The target was a MobA-like NTP transferase domain-containing protein from Alphaproteobacteria: MSQVPVTVIILAAQRTGVVNPLAERAGVSHKCLVPICGRPLVEYVMETITTLPAIKAIRVVLEPEGQQDVDKVLEPFRARGIAVDLIDSDPNIVESVIAASKGEEGPFIITTADNVLLTQAGFEQMRDALGKTDAALGLAAREQVLSAHPEGQRRFYQLRDAGYANCNIYALANRKAFAAAETFREGGQFMNNPGRLVRAFGLFNILLMKLKLVSIKGAMRRISRRFGVEIEAVVFADGGLAIDVDNERTLSICEQLLPIRRPTDIRA

The starting design was a 73-residue minibinder: MEEKKTTYIVYYLFDKKAYELKASIDENLNVTYKKKLLGKNGDKMVPKLIEKLKKMKGVEILGDDGIIALLKV

Predicted structure:
Amino acid sequence: MSQVPVTVIILAAQRTGVVNPLAERAGVSHKCLVPICGRPLVEYVMETITTLPAIKAIRVVLEPEGQQDVDKVLEPFRARGIAVDLIDSDPNIVESVIAASKGEEGPFIITTADNVLLTQAGFEQMRDALGKTDAALGLAAREQVLSAHPEGQRRFYQLRDAGYANCNIYALANRKAFAAAETFREGGQFMNNPGRLVRAFGLFNILLMKLKLVSIKGAMRRISRRFGVEIEAVVFADGGLAIDVDNERTLSICEQLLPIRRPTDIRA
Amino acid sequence: MEEKKTTYIVYYLFDKKAYELKASIDENLNVTYKKKLLGKNGDKMVPKLIEKLKKMKGVEILGDDGIIALLKV
Repeated sequence: MSQVPVTVIILAAQRTGVVNPLAERAGVSHKCLVPICGRPLVEYVMETITTLPAIKAIRVVLEPEGQQDVDKVLEPFRARGIAVDLIDSDPNIVESVIAASKGEEGPFIITTADNVLLTQAGFEQMRDALGKTDAALGLAAREQVLSAHPEGQRRFYQLRDAGYANCNIYALANRKAFAAAETFREGGQFMNNPGRLVRAFGLFNILLMKLKLVSIKGAMRRISRRFGVEIEAVVFADGGLAIDVDNERTLSICEQLLPIRRPTDIRA
Repeated sequence: MEEKKTTYIVYYLFDKKAYELKASIDENLNVTYKKKLLGKNGDKMVPKLIEKLKKMKGVEILGDDGIIALLKV
């Protein structure tokens, strides 16, 4: 059975006006260009995605200032016949995704350029969710993350059934799901504005989550009802999917895990 | 003193015990609560609890994740 073609959006932007500390130490403009095991972070993500069937297009999103250097990393993939484009980022992450989606009706899979432990199996789980739901987000439970590496994550969003870490991979069946995404602004806007949190989630849902009275399934059901779209959490058995490169510690962890977890054809 | 709080009473099951939780949440999303054990055999208590709660105004019966009902006070 052939896979449904998807457009992949890779978010590679940095915080406006701030050079990432890892990028600074490596002498590169953006974190996605930081070398790990001899190759830039974004290259690992590209290798995983481009070895999959039915990848319609890949759109890499970042500030124009870094695009020349990122384009050099992407060129070998274009030479293989893969449709890869660079898209100007917006300070608002939702606007960046919308810009990257232009000309496509979906489905979309969205991930980040520092997600070097993303696997073909994890990607396919997200693609499979698109047949069942309008939107999905990838998560891993605390036990599985710590099993992959005891320091793989330090913060978990504790719910009734488990603590969860975000795997920074999302699936959107079509453009309708973007309407729900407009309510979720990235960064500190939610944390800095209780009114926005209440408008987005509802006061009772926030209360239940703060009291740890809902499971992930219950939380997704409540959020889905509120936004009028079906949203599902995909909980990965592979906790390594929640480990990406954010700082010196996680860079070191991913350096340990890459040789063990990747097929020889994606290890450089 | 003008404190803008919203208070809920949540009835839920945890570890087969039934609880009543009275929680208040303020404008800054700070939560305070008082939890009360209703009984050790929560599963047996649920039908009676639901019957009682259905007689109350403003009660929402939920029935998932072990959350039985809520009431906004």

The site was a largely helical, hydrophobic patch that included target residues L203, F204, L207, L208, L211 and L213, bordered by arginines such as R160, R221 and R222. The binder covered the patch with four strands and reached the charged border with a loop carrying D64 and D65. Throughout, residues numbered 160 or above belong to the target, and the rest to the binder.

All structures were computer models, and all effects on binding were predicted from them rather than measured. Each round mutated the best design so far, called the reference.

## Round 1: A23->E/E27->R/Y33->F/L70->M

In the starting design, strand residues A23, Y33 and L70 rested on target L207, L211 and F204, respectively, while loop residue E27 grazed P194. The binder with these four mutations was predicted to be a far weaker hit than the reference. It could not be placed reliably on the target, and was dropped. Putting a glutamate against the hydrophobic L207 was a plausible cause, although the mutations were not tested separately.

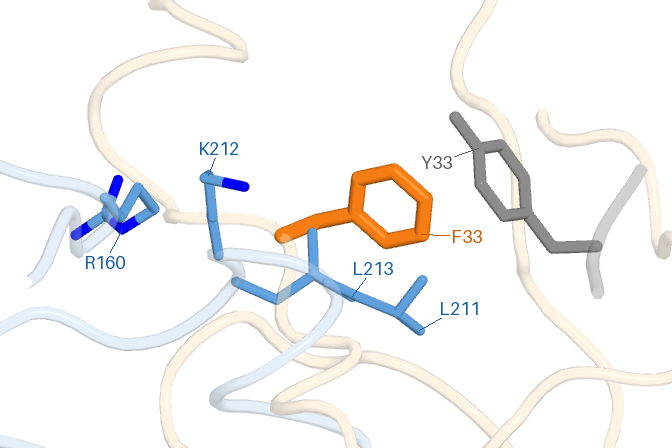
Y33->F overlaid on the earlier pose near target L211 and L213, with the old side chain gray, the new one orange and target residues blue. The close-ups each come from a single predicted structure, whose polar contacts are dashed; a bond that most other predictions lack is treated as absent in the text.

## Round 2: D64->E/G66->R

Both mutations lay in the loop at the charged border, where D64 formed a salt bridge with target R221 and G66 lightly touched R160. The modeled complex suggested that the pair tightened binding, and the variant became the reference. E64 kept the bridge to R221, and R66 packed against R160. Despite their like charges, arginines can stack, so the gain may have come from this added surface, from the longer reach of glutamate, or from both.

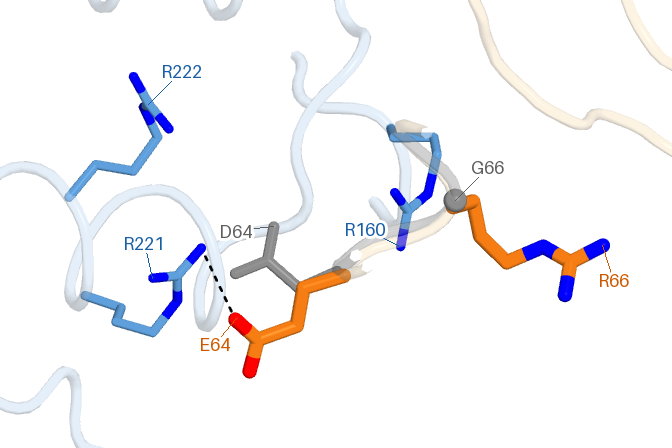
D64->E/G66->R beside target R160, R221 and R222.

## Round 3: Y12->N/D65->Q

Y12, on strand 1, lay against target L213. Loop residue D65 formed a salt bridge with R160 and hydrogen bonds with R160 and S215. Given these mutations, the model expected greatly diminished binding, and the reference was kept. No dependable binding mode emerged. Asparagine offered less hydrophobic surface than tyrosine, and glutamine lacked the charge for a salt bridge, so either loss could have been responsible.

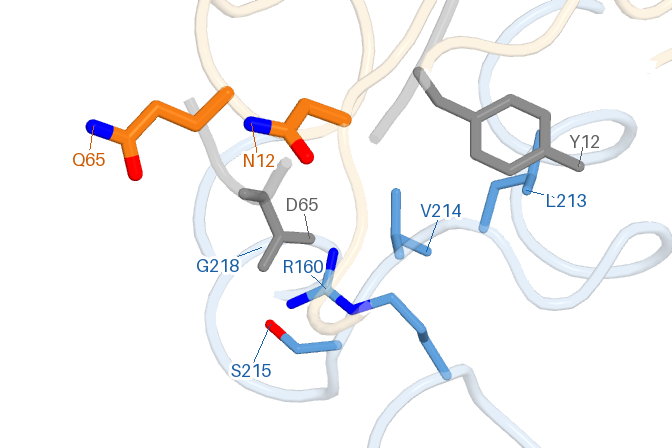
Y12->N/D65->Q overlaid on the earlier pose, with target R160, L213 and S215.

## Round 4: I25->Y

I25, on strand 2, packed against target L203. In silico, tyrosine at this position sharply lowered affinity, and it was not retained. The binder's placement became uncertain. Because the mutation stood alone, the loss could be assigned to it: a long ring with a polar tip probably did not fit the space that had suited isoleucine.

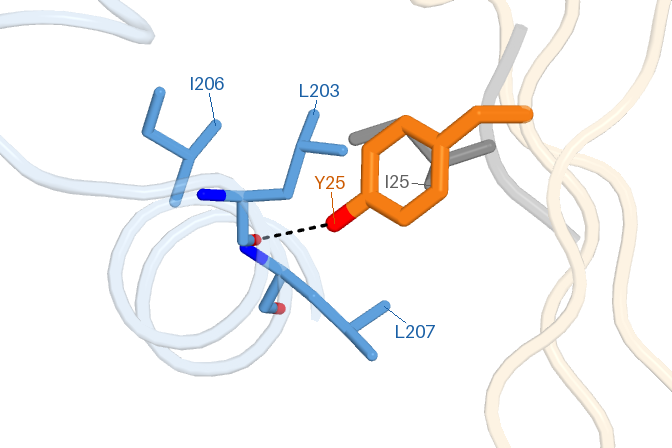
I25->Y near target L203, I206 and L207.

## Round 5: A23->F

The methyl group of A23, also on strand 2, met target L207. Grafting phenylalanine onto the reference greatly loosened its predicted grip, so alanine stayed. The model found no convincing complex. Phenylalanine was chemically compatible with a leucine surface, which made size the likelier problem: where a strand lies close to a helix, a bulky side chain can hold the two apart.

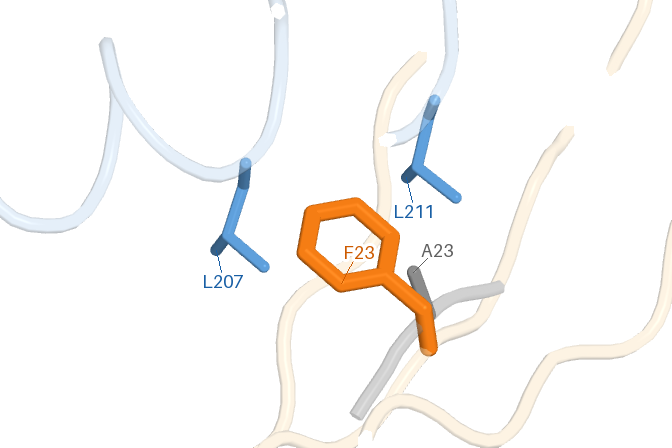
A23->F facing target L207 and L211.

## Round 6: G63->N

G63 preceded the loop's acidic pair and had no persistent contact with the target. When the binder took on asparagine, the computed result was an improvement in binding, and this design became the reference. N63 made no lasting contact either, and D65 ceased to pack against S215, though it kept its hydrogen bonds. The contacts did not explain the gain; an effect on loop shape was one possibility.

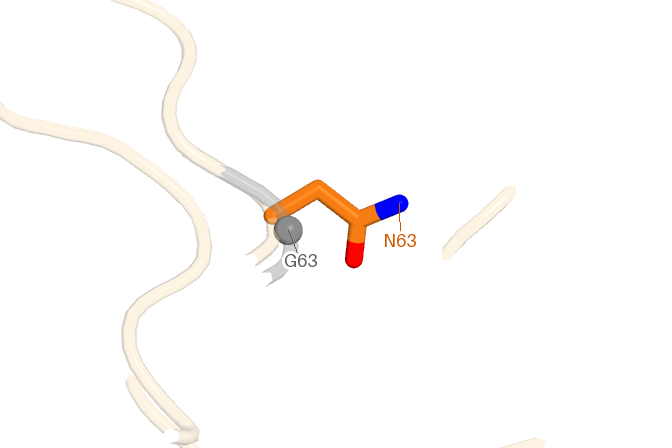
G63->N, with no target residue near enough to be drawn.

## Round 7: N41->D

N41 sat in another loop and did not consistently touch the target. The binder with N41->D was predicted to be a hit comparable to the reference, and the mutation was not carried forward. D41 also stayed clear of the target, so its new charge presumably lay too far from the arginines to matter.

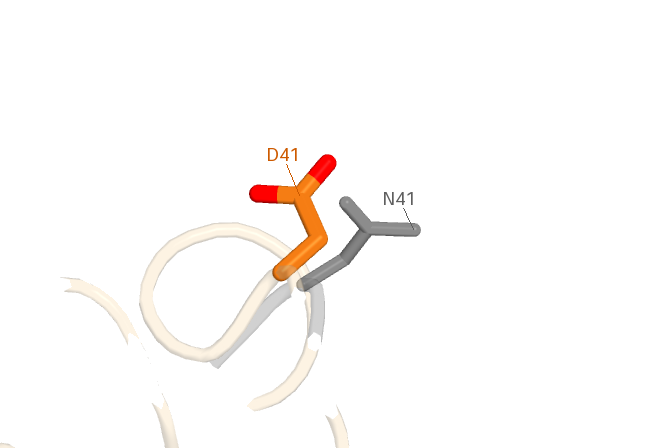
N41->D, with no target residue in close range.

## Round 8: T6->E/V31->I/Y33->S/R66->D

T6, on strand 1, touched target L203, and loop residue R66 lay against R160. On strand 3, V31 contacted L207, K210 and L211, and Y33 also covered L211. The modeled complex suggested much looser binding for this set, which was discarded.

E6 and I31 kept their predecessors' partners, D66 formed a salt bridge with R160, and I25 gained I206. However, S33 hardly reached L211, and binder residues L21, V10 and D65 lost their packing against L211, L213 and G218, respectively. The new salt bridge apparently could not offset the thinner hydrophobic cover, or perhaps the charge placed beside L203.

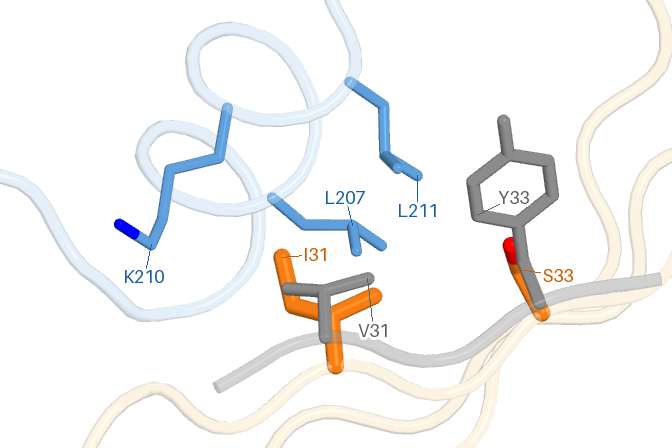
V31->I/Y33->S against target L207, K210 and L211.

## Round 9: V10->Y/L29->V

V10, on strand 1, contacted target L213. L29, on strand 3, nestled among P194, L197, I206 and K210, and its backbone hydrogen-bonded to K210. Given the two mutations, the model expected severely diminished binding, and the reference stood. The variant had no well-defined position on the target. Tyrosine may have crowded the interface, or valine may have been too short to fill the place of leucine.

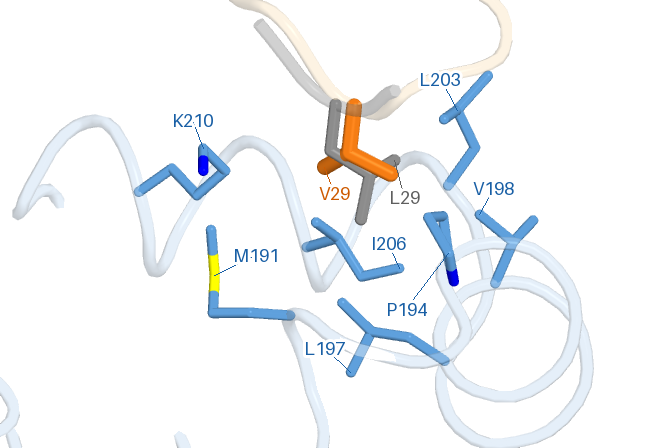
L29->V among target P194, L197, I206 and K210.

## Round 10: T6->G/Y33->D/D65->E/L70->I

Strand residues T6, Y33 and L70 covered target L203, L211 and F204, respectively, while D65 bonded to R160 and S215 and touched G218. In silico, the combination lowered affinity by a wide margin and was set aside. No trustworthy complex was available for inspection. Likely liabilities included the lost side chain at position 6, a charge beside L211, and an acid at position 65 too long for the existing hydrogen bonds.

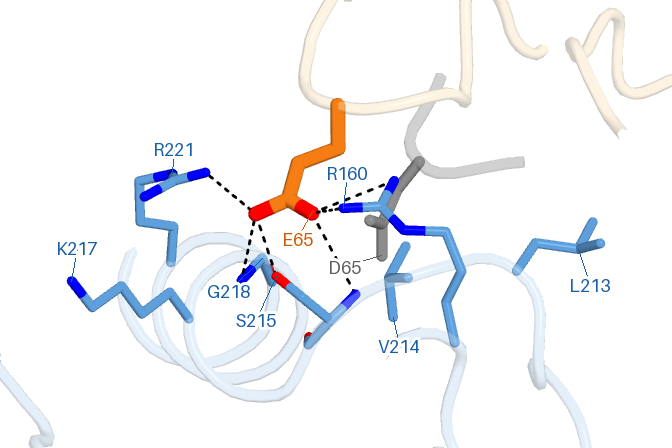
D65->E near target R160, S215 and G218.

## Round 11: E60->R/L62->K/I67->V/K72->R

Among the loop residues, E60 formed a salt bridge with target R222, L62 brushed that arginine, and I67 contacted L208, L213 and V214. K72, on strand 4, skimmed F204. Grafting these mutations onto the reference loosened its predicted grip, and none was kept.

R60 traded the salt bridge for contact with F204, V67 retained only L208, K62 still just brushed R222, and R72 had no stable partner. Extra positive charge near an arginine-rich border and reduced packing at position 67 probably both contributed.

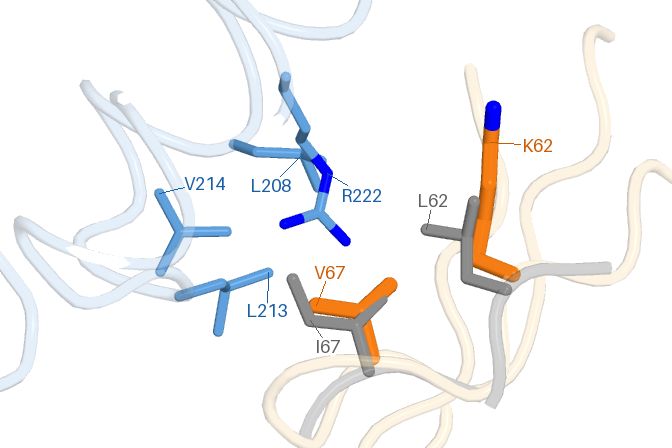
L62->K/I67->V with target L208, L213, V214 and R222.

## Round 12: D65->W/R66->Q

D65 tied the loop to target R160 and S215, and R66 leaned on R160. When the binder took on both mutations, the computed result was a large loss of binding, leaving the reference in place.

W65 found no regular contact. Q66 hydrogen-bonded to the backbone of L213 and I68 reached F204, but E64 lost a salt bridge it had been making with R225, I67 left L208, and L29 no longer packed against K210. Removing the aspartate's polar network seemed to have unsettled the loop, although its effect was not isolated.

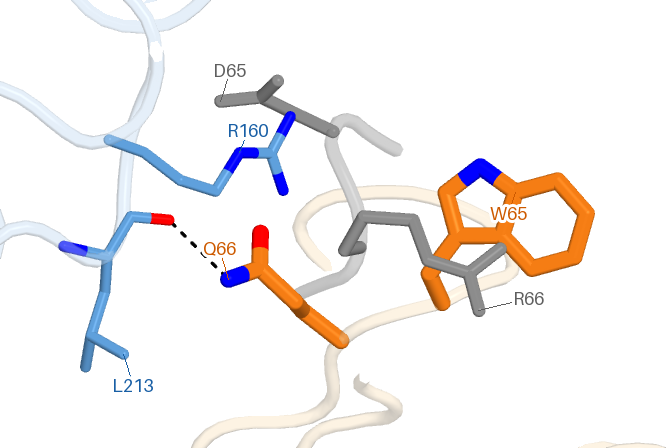
D65->W/R66->Q near target R160 and L213, with the old binder overlaid on the new pose.

## Round 13: V10->I/K16->G/D43->E/K57->P

V10 lay against target L213, whereas loop residues K16 and K57 and helix residue D43 had no sustained target contacts. The binder with these mutations was predicted to be a stronger hit, and all four passed into the new reference.

I10 reached F204 as well as L213, and E64 gained a salt bridge with R222. The other three new residues remained off the interface. Isoleucine's extra carbon plausibly filled a small hydrophobic gap, but indirect help from the other mutations could not be excluded.

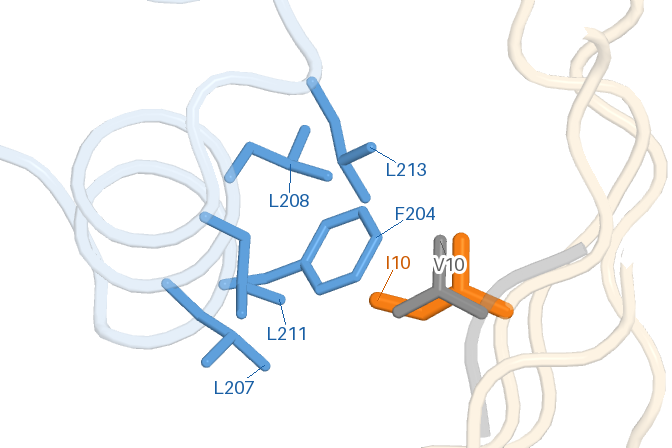
V10->I beside target F204, L207, L208, L211 and L213.

## Round 14: I10->V/N63->G/E64->D/R66->G

These mutations restored four starting residues. I10 had contacted target F204 and L213, E64 had paired with R222 and R225, R66 had rested on R160, and N63 had lacked a partner. The modeled complex suggested that the reversal loosened binding greatly, and it was rejected.

V10 and G66 only grazed those surfaces, and G63 remained out of contact. D64 still formed salt bridges, now with R221 and R222, while D65 shifted its packing from G218 to V214. Lost packing therefore seemed a likelier cause than lost charge pairing, perhaps together with the removal of N63.

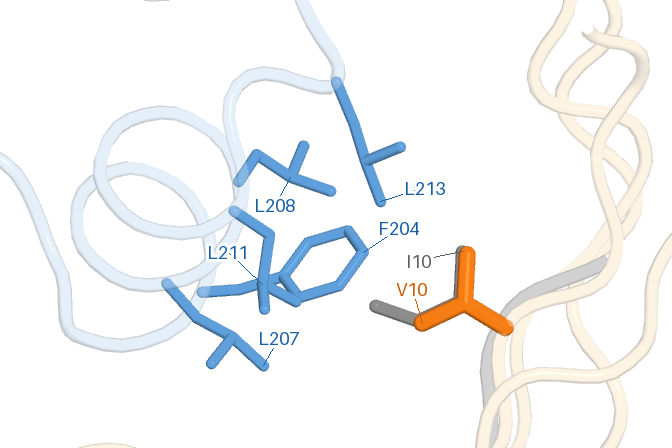
I10->V opposite the target patch that includes F204 and L213.

## Round 15: E27->D/L29->S

Loop residue E27 made glancing contact with target P194, and L29 sat among P194, L197, I206 and K210. Given this pair, the model expected much diminished binding, so the reference was unchanged.

D27 only skimmed P194 and G195, and D65 lost contact with G218. S29 kept its packing and backbone hydrogen bond with K210 but lost the other three partners. Since E27 had touched so little, the missing leucine side chain was the probable cause.

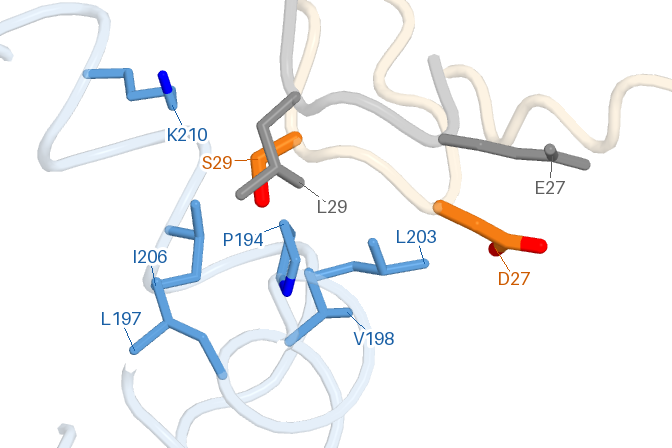
E27->D/L29->S near target P194, L197, I206 and K210.

## Round 16: Y8->F/I10->A/L29->Q/R66->A

On strand 1, Y8 covered target F204 and L207, and I10 covered F204 and L213. L29 occupied the hollow by L197 and I206, and R66 met R160. In silico, these mutations lowered affinity steeply, and they were not adopted. The model could not settle on a bound arrangement. Two truncations to alanine and a polar amide in a hydrophobic hollow probably mattered more than the loss of the tyrosine hydroxyl.

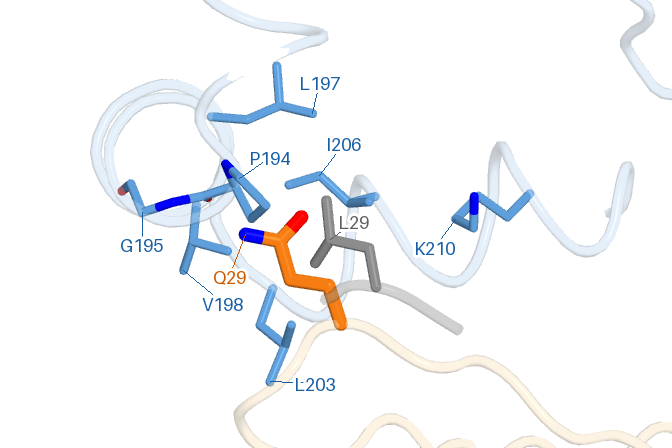
L29->Q overlaid on the earlier pose, with target P194, L197, I206 and K210.

## The final design

The best design was the one from round 13: MEEKKTTYIIYYLFDGKAYELKASIDENLNVTYKKKLLGKNGEKMVPKLIEKLKKMPGVEILNEDRIIALLKV

It carried V10->I/K16->G/D43->E/K57->P/G63->N/D64->E/G66->R. Its interface was modeled with confidence, and it was predicted to bind far better than the starting design.

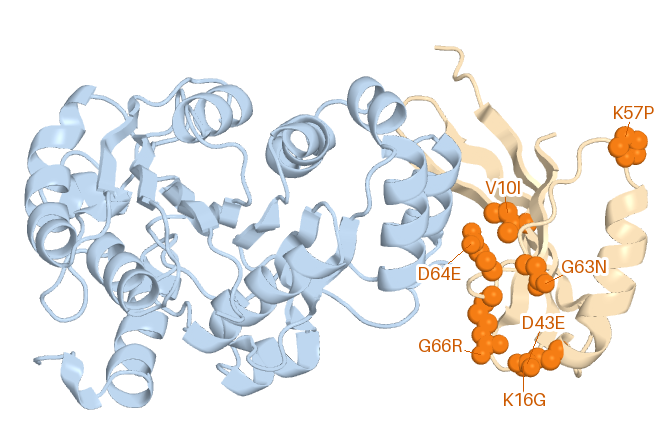
The final complex, with the target pale blue, the binder pale orange and side chains that differ from the start as orange spheres.

Against this target, the predictions favored a closely fitted, mostly hydrophobic sheet. Binder residues Y8, I10, Y12, V31, Y33 and L70 covered the patch around target F204, L207, L211 and L213, while L29 filled the hollow by P194, L197 and I206. Size appeared to matter alongside hydrophobicity, since alanine at 23 and isoleucine at 25 each far outperformed an aromatic replacement. Every variant that replaced L29 or Y33 also fared poorly, though always in combination with other mutations.

At the charged border, the predictions favored a loop with asparagine at 63, glutamate at 64 facing the arginines, aspartate at 65 bonded to target R160 and S215, arginine at 66 against R160, and isoleucine at 67 on L208. They disfavored designs that wedged large rings into the tight parts of the sheet, put small or polar residues in place of its hydrophobic contacts, replaced D65, or brought positive charge toward target R222.